Side chains at the interface of a nucleotidyltransferase minibinder

The target is a nucleotidyltransferase sequence from Microbacteriaceae: MTHATDIVSVWTDKGRPIRLVWRGTRYVVTDRPTPLQKTAWHDALTHPAGKLAGWRFQGCSVADGDVRMFDVRPNADGGWDLLRTYS

The starting design is a 94-residue helical minibinder: SVRRLERRLDRVIRRFVRRAGAGDRIARRLRRQQRVVKRGHELRRLDVAEKRRAGGSAEGQAEADREERGVAANYEEQLRELIRRTERALARLA

Predicted starting complex, target first:
Amino acid sequence: MTHATDIVSVWTDKGRPIRLVWRGTRYVVTDRPTPLQKTAWHDALTHPAGKLAGWRFQGCSVADGDVRMFDVRPNADGGWDLLRTYS
Amino acid sequence: SVRRLERRLDRVIRRFVRRAGAGDRIARRLRRQQRVVKRGHELRRLDVAEKRRAGGSAEGQAEADREERGVAANYEEQLRELIRRTERALARLA
């Protein structure tokens, strides 16, 4: 049952993702996260240019060692949205 | 180089598949991991290409160059780790 956006828990170290929980499964980040493609906007509202862009990284499940890519973005509530994931 | 690492990984995975069988669970997992690592690299290369296309300044090109090097280094680390994982799995079949 997939909806438009899942919520994930993301932990960071020095601003970079290091761990994620998605649908109850814990993943450790196993590459160097990269910023997602630029979200250029000049509106002075809630999303200054580049500050809430997001991250792409590889995660490895601590449960079984399965590997997936995750694209995530901070949301307004102080949490994180999963934009997409694939394997 | 990246291409040398890709060939080495493919060779080691093929050795594992030959010994363990194409239907083996570990063999299938290693192939899946190979695909995920490669797909992630492809997507990151596309991100750099788009940044390079959008940035017309010398500063923009230099930033794209730095990011490209980081993307390549990241992929190399992932390939080496998967090679080591496959070699360990192969050794356990002995």
């Amino acid at each position: 049952m997939t909806h438009a956006t899942d919520i994930v828990s993301v932990w960071t170290d020095k601003g970079r993702p290091i761990r994620l929980v998605w649908r109850g499964t814990r993943y450790v980040v196993t590459d160097r996260p990269t910023p997602l493609q630029k979200t250029a906007w000049h509106d002075a509202l809630t999303h200054p240019a580049g500050k809430l862009a997001g991250w792409r990284f590889q995660g490895c499940s601590v449960a079984d060692g399965d590997v997936r890519m995750f694209d995530v973005r901070p949301n307004a509530d102080g949490g994180w949205d999963l934009l997409r994931t694939y394997s | 180089s990246v291409r040398r690492l890709e060939r080495r990984l493919d060779r080691v995975i093929r050795r594992f598949v030959r010994r363990a069988g194409a239907g083996d669970r570990i063999a299938r997992r290693l192939r899946r991991q190979q695909r995920v690592v490669k797909r992630g690299h492809e997507l990151r290369r596309l991100d750099v290409a788009e940044k390079r296309r959008a940035g017309g300044s010398a500063e923009g090109q230099a930033e794209a160059d730095r990011e490209e090097r980081g993307v390549a280094a990241n992929y190399e680390e992932q390939l080496r780790e998967l090679i080591r994982r496959t070699e360990r799995a192969l050794a356990r079949l002995a």

The site combines strands and loops. Target residues V67, M69 and Y86 offer nonpolar surface on the strands, alongside the polar R56, Q58 and D66, while a loop from T30 to P35 presents charged side chains and exposed backbone. The binder meets this surface with its second and third helices.

All structures and outcomes here come from computer prediction, and none from an experiment. Each trial edits the best design so far, called the template, and is compared with it.

1. With R44V and N74H in place, predicted binding is far weaker than for the template. Binder R44 forms a salt bridge with target D31 and hydrogen bonds to T34 and the backbone of R56, while binder N74 bonds to the backbone of target R32. The variant cannot be placed reliably. Valine has no way to replace arginine's polar contacts, though either edit could be responsible.

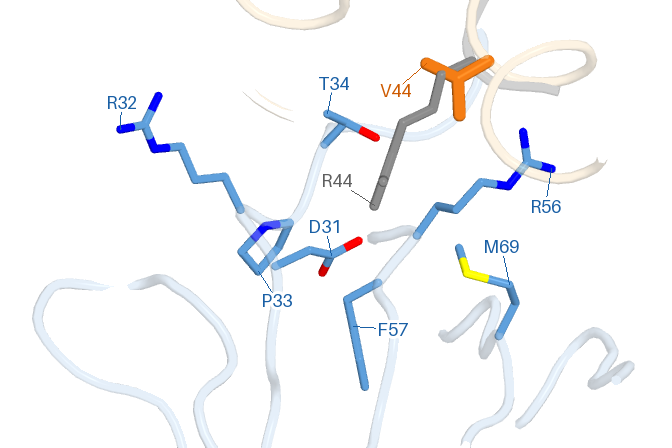
R44V near target D31, T34 and R56, with the old side chain in gray, the new one in orange and target residues in blue. Each close-up shows one of several predicted models, with close polar atoms joined by dashes; the text counts only contacts that most of the models share.

2. According to the prediction, the R44E variant binds far worse than the template. No dependable pose emerges, and this time position 44 alone is responsible. Glutamate would put a negative charge where arginine pairs with target D31, probably turning attraction into repulsion and disrupting the neighboring hydrogen bonds.

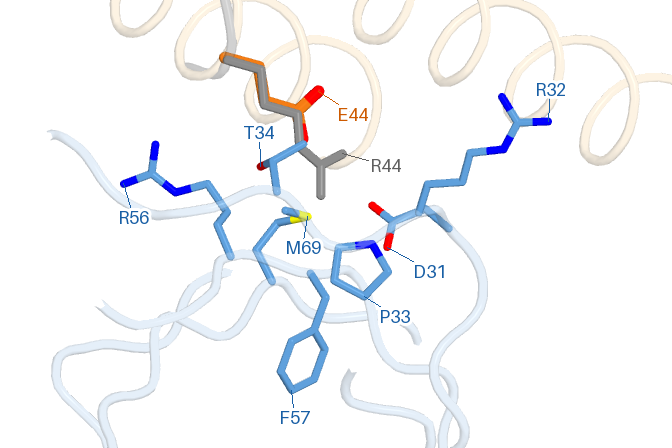
R44E with target D31, T34 and R56.

3. Within the binder, D47Y and E77S together decrease predicted affinity. Both original residues form salt bridges, D47 with target R56 and E77 with target R32. The variant's placement is uncertain, but neither tyrosine nor serine has a charge to offer those arginines, which plausibly explains the loss.

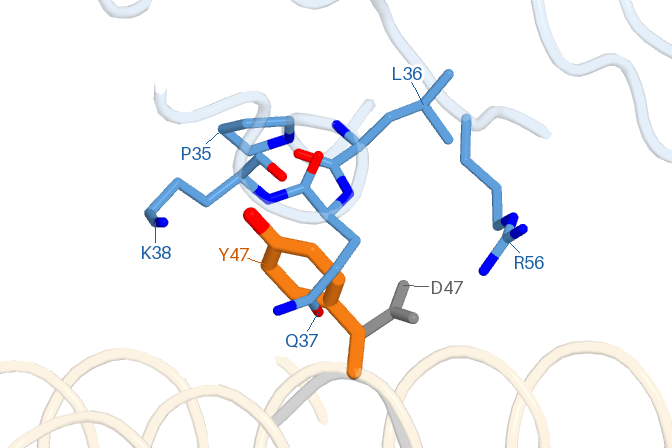
D47Y beside target Q37 and R56.

4. Applied to the template, E81K is predicted to favor binding strongly. E81, on the binder's third helix, has no lasting target contact, and lysine only grazes target T30. Elsewhere, binder R44 and Q78 gain hydrogen bonds to the backbones of target R32 and T30, respectively, while binder R32 loses its bond to target S87. A positive charge may suit the surroundings of target D31 better, though lysine's own contact hardly explains so large a gain. E81K joins the template.

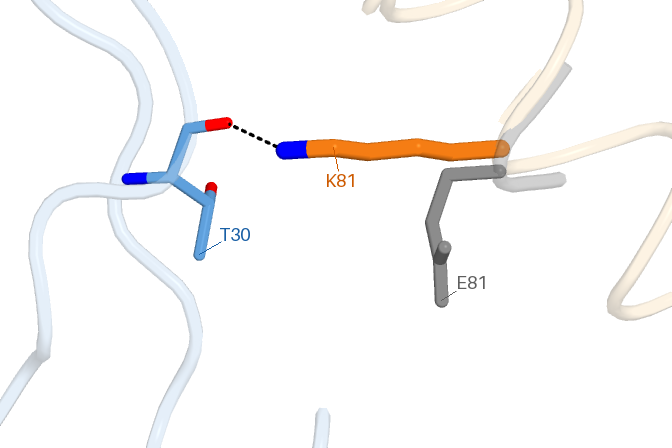
E81K beside target T30.

5. If the binder acquires R32N and R39E, the complex is expected to be far less stable. In the template, binder R32 pairs with target D66, and binder R39 rests against target Y86. The edits shorten both side chains and make this stretch of helix more negative. With no trustworthy pose, their separate effects remain unknown.

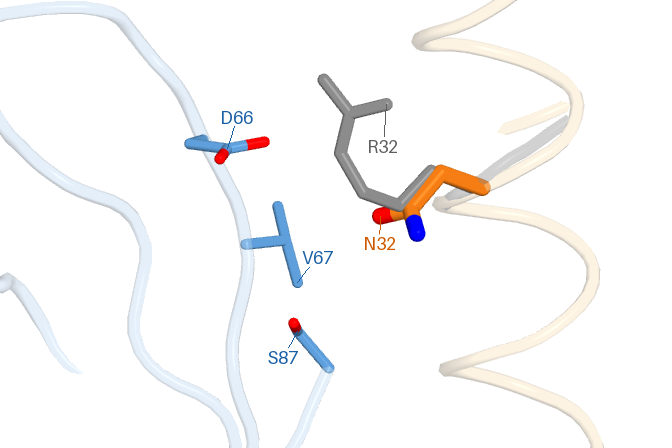
Binder edit R32N near target D66, V67 and S87.

6. With V37K and D47A in place, computed binding is much weaker. Binder V37 only brushes target Q58, whereas D47 lies against target Q37 and pairs with R56. Alanine cannot keep that salt bridge, and lysine may be awkward in valine's place. Either could explain why the variant has no clear placement.

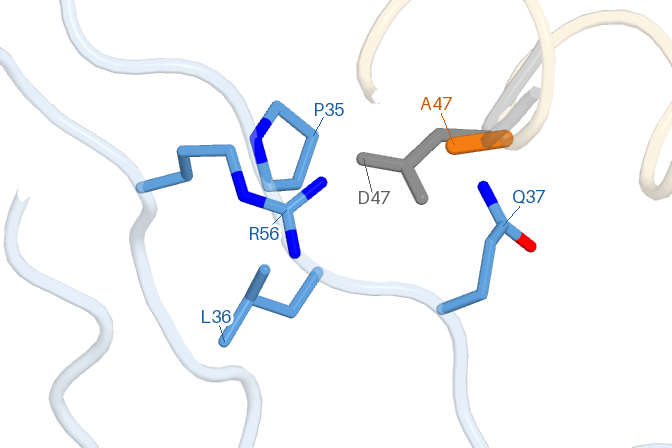
D47A with target Q37 and R56.

7. The variant carrying R29V and R44V is predicted to bind far worse than the template. Binder R29 hydrogen bonds to the backbone of target D64, and R44 ties together target D31, R32, T34 and R56. Valine side chains can make none of these polar links, and the pose is unresolved. The result fits a need for R44, without showing how much R29 matters.

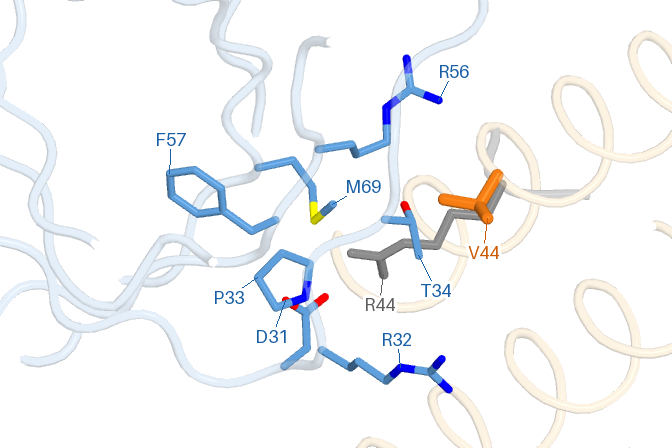
R44V among target D31, R32, T34 and R56.

8. Together, K51R and R53Y sharply decrease the binder's modelled affinity. Binder K51 makes only glancing contact with target Q37, and R53 has no consistent partner on the target. The variant yields no reliable pose, and these sparse contacts do not explain the drop.

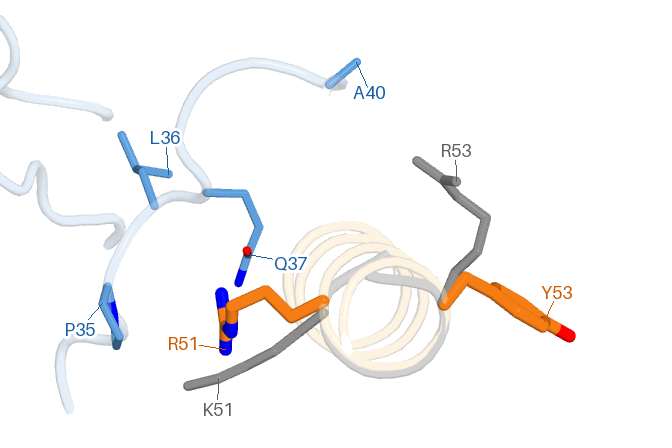
K51R and R53Y with target P35, L36, Q37 and A40.

9. Applied to the template, Q78R strongly disfavors binding in the prediction. Binder Q78 hydrogen bonds to target Q58 and the backbone of T30, and sits against D31. Arginine keeps the T30 bond and D31 contact and adds packing against T30, but loses the bond to Q58. A compact, neutral amide seems to fit here better than a long cation, even with an acid close by.

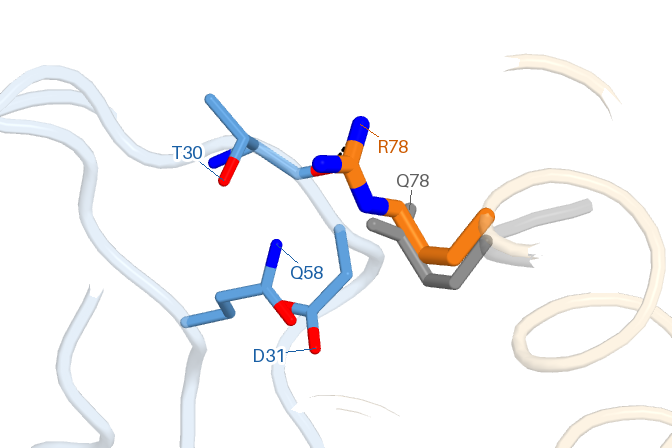
Q78R with target T30, D31 and Q58.

10. Once the binder acquires Q33H, the complex is predicted to be more stable. Glutamine hydrogen bonds to the backbone of target G65 and touches V67, and histidine keeps only the V67 contact. Its flat, less flexible ring may sit better on that nonpolar side chain, although the contacts alone do not account for the gain. Q33H is carried forward.

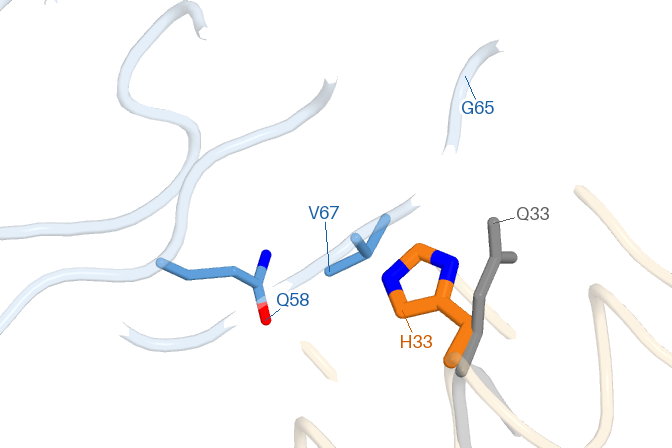
Q33H near target Q58, G65 and V67.

11. With N74K in place, modelled binding is far weaker than for the template. Binder N74 lies against target R32 and hydrogen bonds to its backbone. Lysine finds no stable contact, and the binder adopts a different pose. A longer, positive side chain is probably a poor substitute for a short amide beside a target arginine.

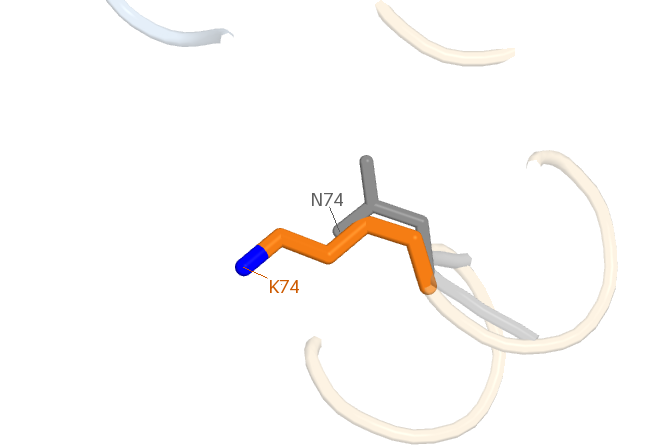
The binder's N74K edit in close-up.

12. According to the prediction, the variant with R32K and E67F binds better than the template. Binder K32 keeps arginine's salt bridge to target D66 and stays near the like charge of R68. It rests against target S87, to which the current template's arginine hydrogen bonds. Binder E67 scarcely reaches target P35, whereas phenylalanine covers both T34 and P35. Binder R44 and D47 also gain packing against target R56 and Q37, respectively. An aromatic ring against proline is an appealing explanation, but the edits are not tested separately. Both enter the template.

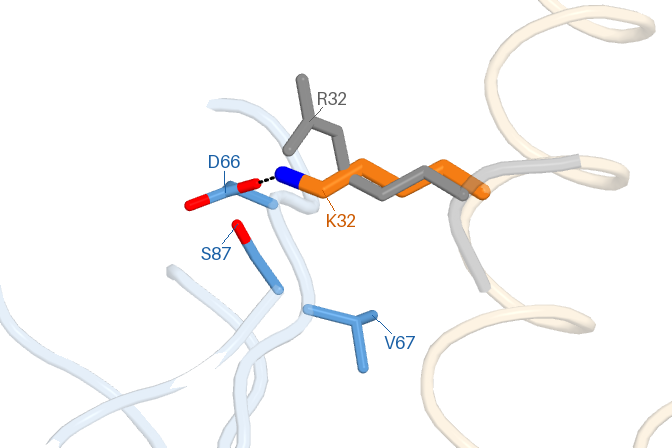
Binder edit R32K beside target D66, V67 and S87.

13. Within the binder, K32S leaves predicted affinity about the same. Serine gives up the salt bridge to target D66 and the contact with S87, but also removes a positive charge near target R68. These effects may cancel, or the position may simply contribute little. The template keeps K32.

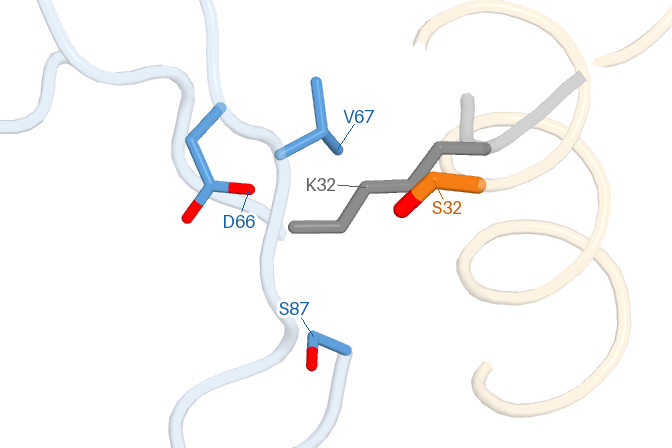
K32S with target D66, V67 and S87.

14. Applied to the template, K32H is roughly neutral for computed binding. Histidine loses the pairing with target D66, still touches S87 and adds a hydrogen bond to the backbone of V67. As with serine, the salt bridge looks dispensable. The template is unchanged.

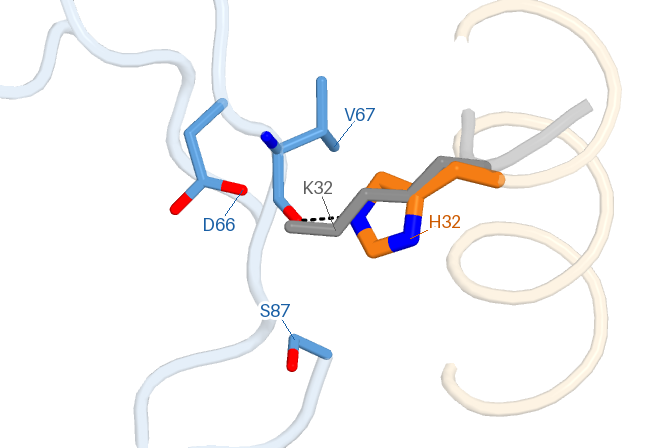
K32H with target D66, V67 and S87.

15. If the binder acquires L43Y, the complex is expected to be about as stable as before. Both side chains lie against target R56 and Y86. The hydrogen bond from the binder's backbone at 43 to R56 disappears, while binder R39 gains one to the backbone of target S87. This looks like an even trade, and L43 stays.

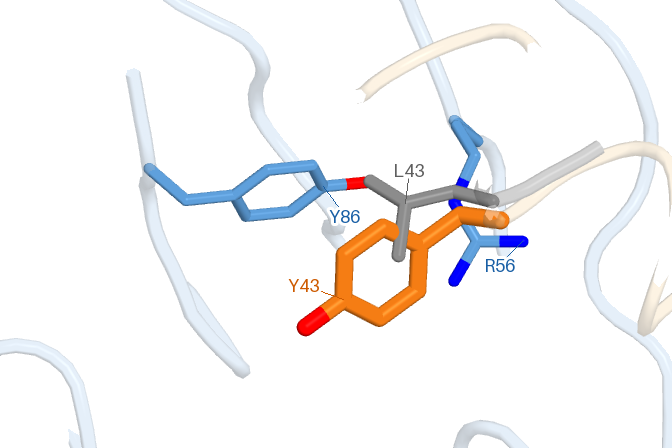
L43Y beside target R56 and Y86.

16. With G40K and F67Y in place, predicted binding is far weaker. Binder G40 lies just within reach of target M69, and F67 covers target T34 and P35. The variant has no convincing pose. Lysine may not fit where glycine lets the helix approach closely, though tyrosine's added hydroxyl could also be at fault.

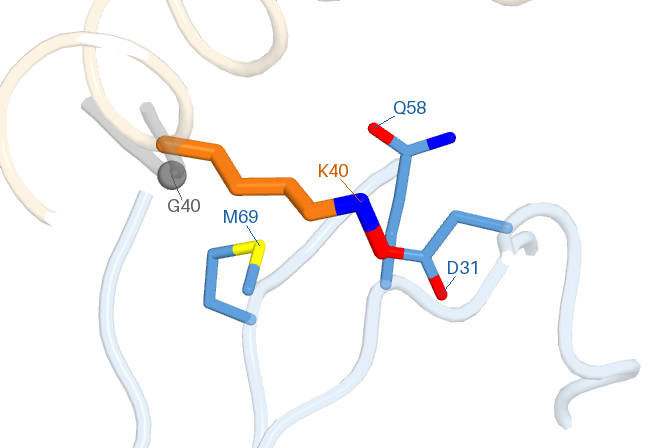
G40K near target D31, Q58 and M69.

17. The variant with K32R and R44T is predicted to bind worse than the template. The binder shifts to another pose, trading K32's salt bridge and R44's network around target D31 for different partners. Binder T44 now touches target W11, while binder R32 meets target I7 and bonds to the backbone of T5. Since earlier templates hold the original pose with arginine at 32, losing R44 is the likelier cause.

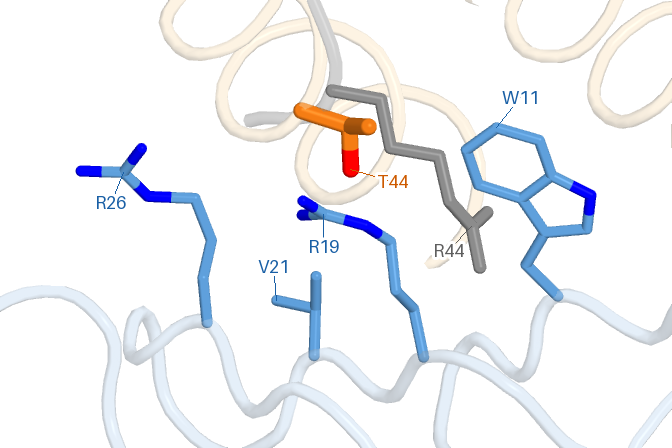
R44T with target W11, R19, V21 and R26.

18. Within the binder, K32R and R44E decrease computed affinity. The pose again changes, and the old contacts with target D66 and D31 are gone. Binder E44 pairs with target R19 and touches W11, while binder R32 pairs with target D6 and contacts T5 and I7. The new salt bridges apparently do not make up for leaving the original site.

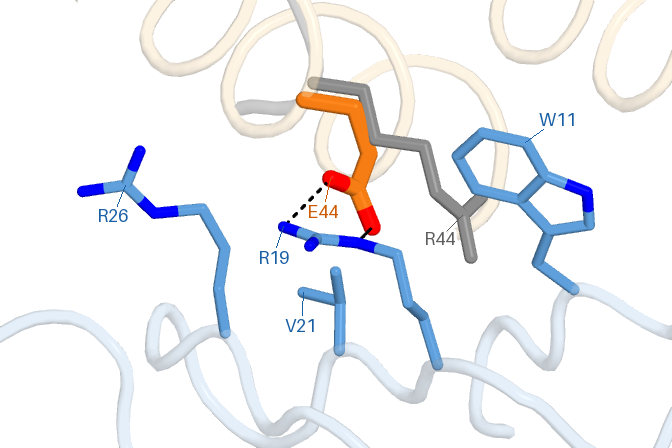
R44E with target W11, R19, V21 and R26.

19. Applied to the template, V36I makes little difference to predicted binding. Valine and isoleucine both nestle against target V67, R68, M69 and S87, and binder K32 gains some packing against target D66. The patch seems to accept an extra methyl group without rewarding it, so V36 stays.

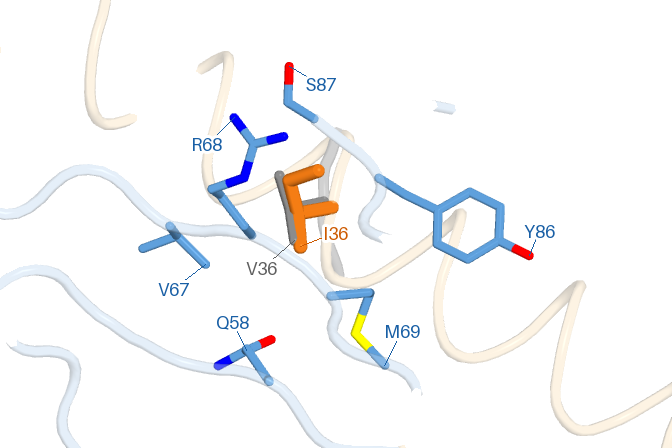
V36I among target V67, R68, M69 and S87.

The best design of the series is the template from trial 12, which carries R32K, Q33H, E67F and E81K. Its interface is modelled with confidence, and it is predicted to bind far better than the start.

Its sequence is: SVRRLERRLDRVIRRFVRRAGAGDRIARRLRKHQRVVKRGHELRRLDVAEKRRAGGSAEGQAEADRFERGVAANYEEQLRKLIRRTERALARLA

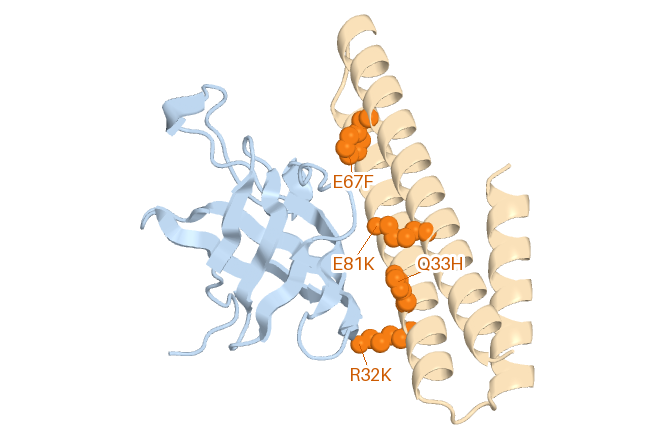
The final complex, with the target in pale blue, the binder in pale orange and side chains that differ from the start as orange spheres.

What does this target want from a binder? The predictions most clearly favor arginine at binder position 44, reaching target D31, T34 and nearby backbone, and the neutral amides N74 and Q78 along the same loop. A single edit at any of these positions can be very costly. They also strongly prefer lysine to glutamate at 81, although positive replacements at 74 and 78 fare badly, so charge has to be judged locally. Binder acids at 47 and 77, facing target R56 and R32, look worth keeping, on the evidence of paired edits only.

Around that polar center, the predictions favor histidine at binder position 33 against target V67, and phenylalanine at 67 over target T34 and P35, the latter introduced together with R32K. They accept valine or isoleucine at 36, leucine or tyrosine at 43, and lysine, serine or histidine at 32.

The clearest things to avoid are an acid at binder position 44 and long cations at 74 or 78. Paired edits also argue for caution with a short side chain at 44, a bulky one at 40, an acid at 39, and changes at 51 and 53, where even residues with little target contact appear to matter to the prediction.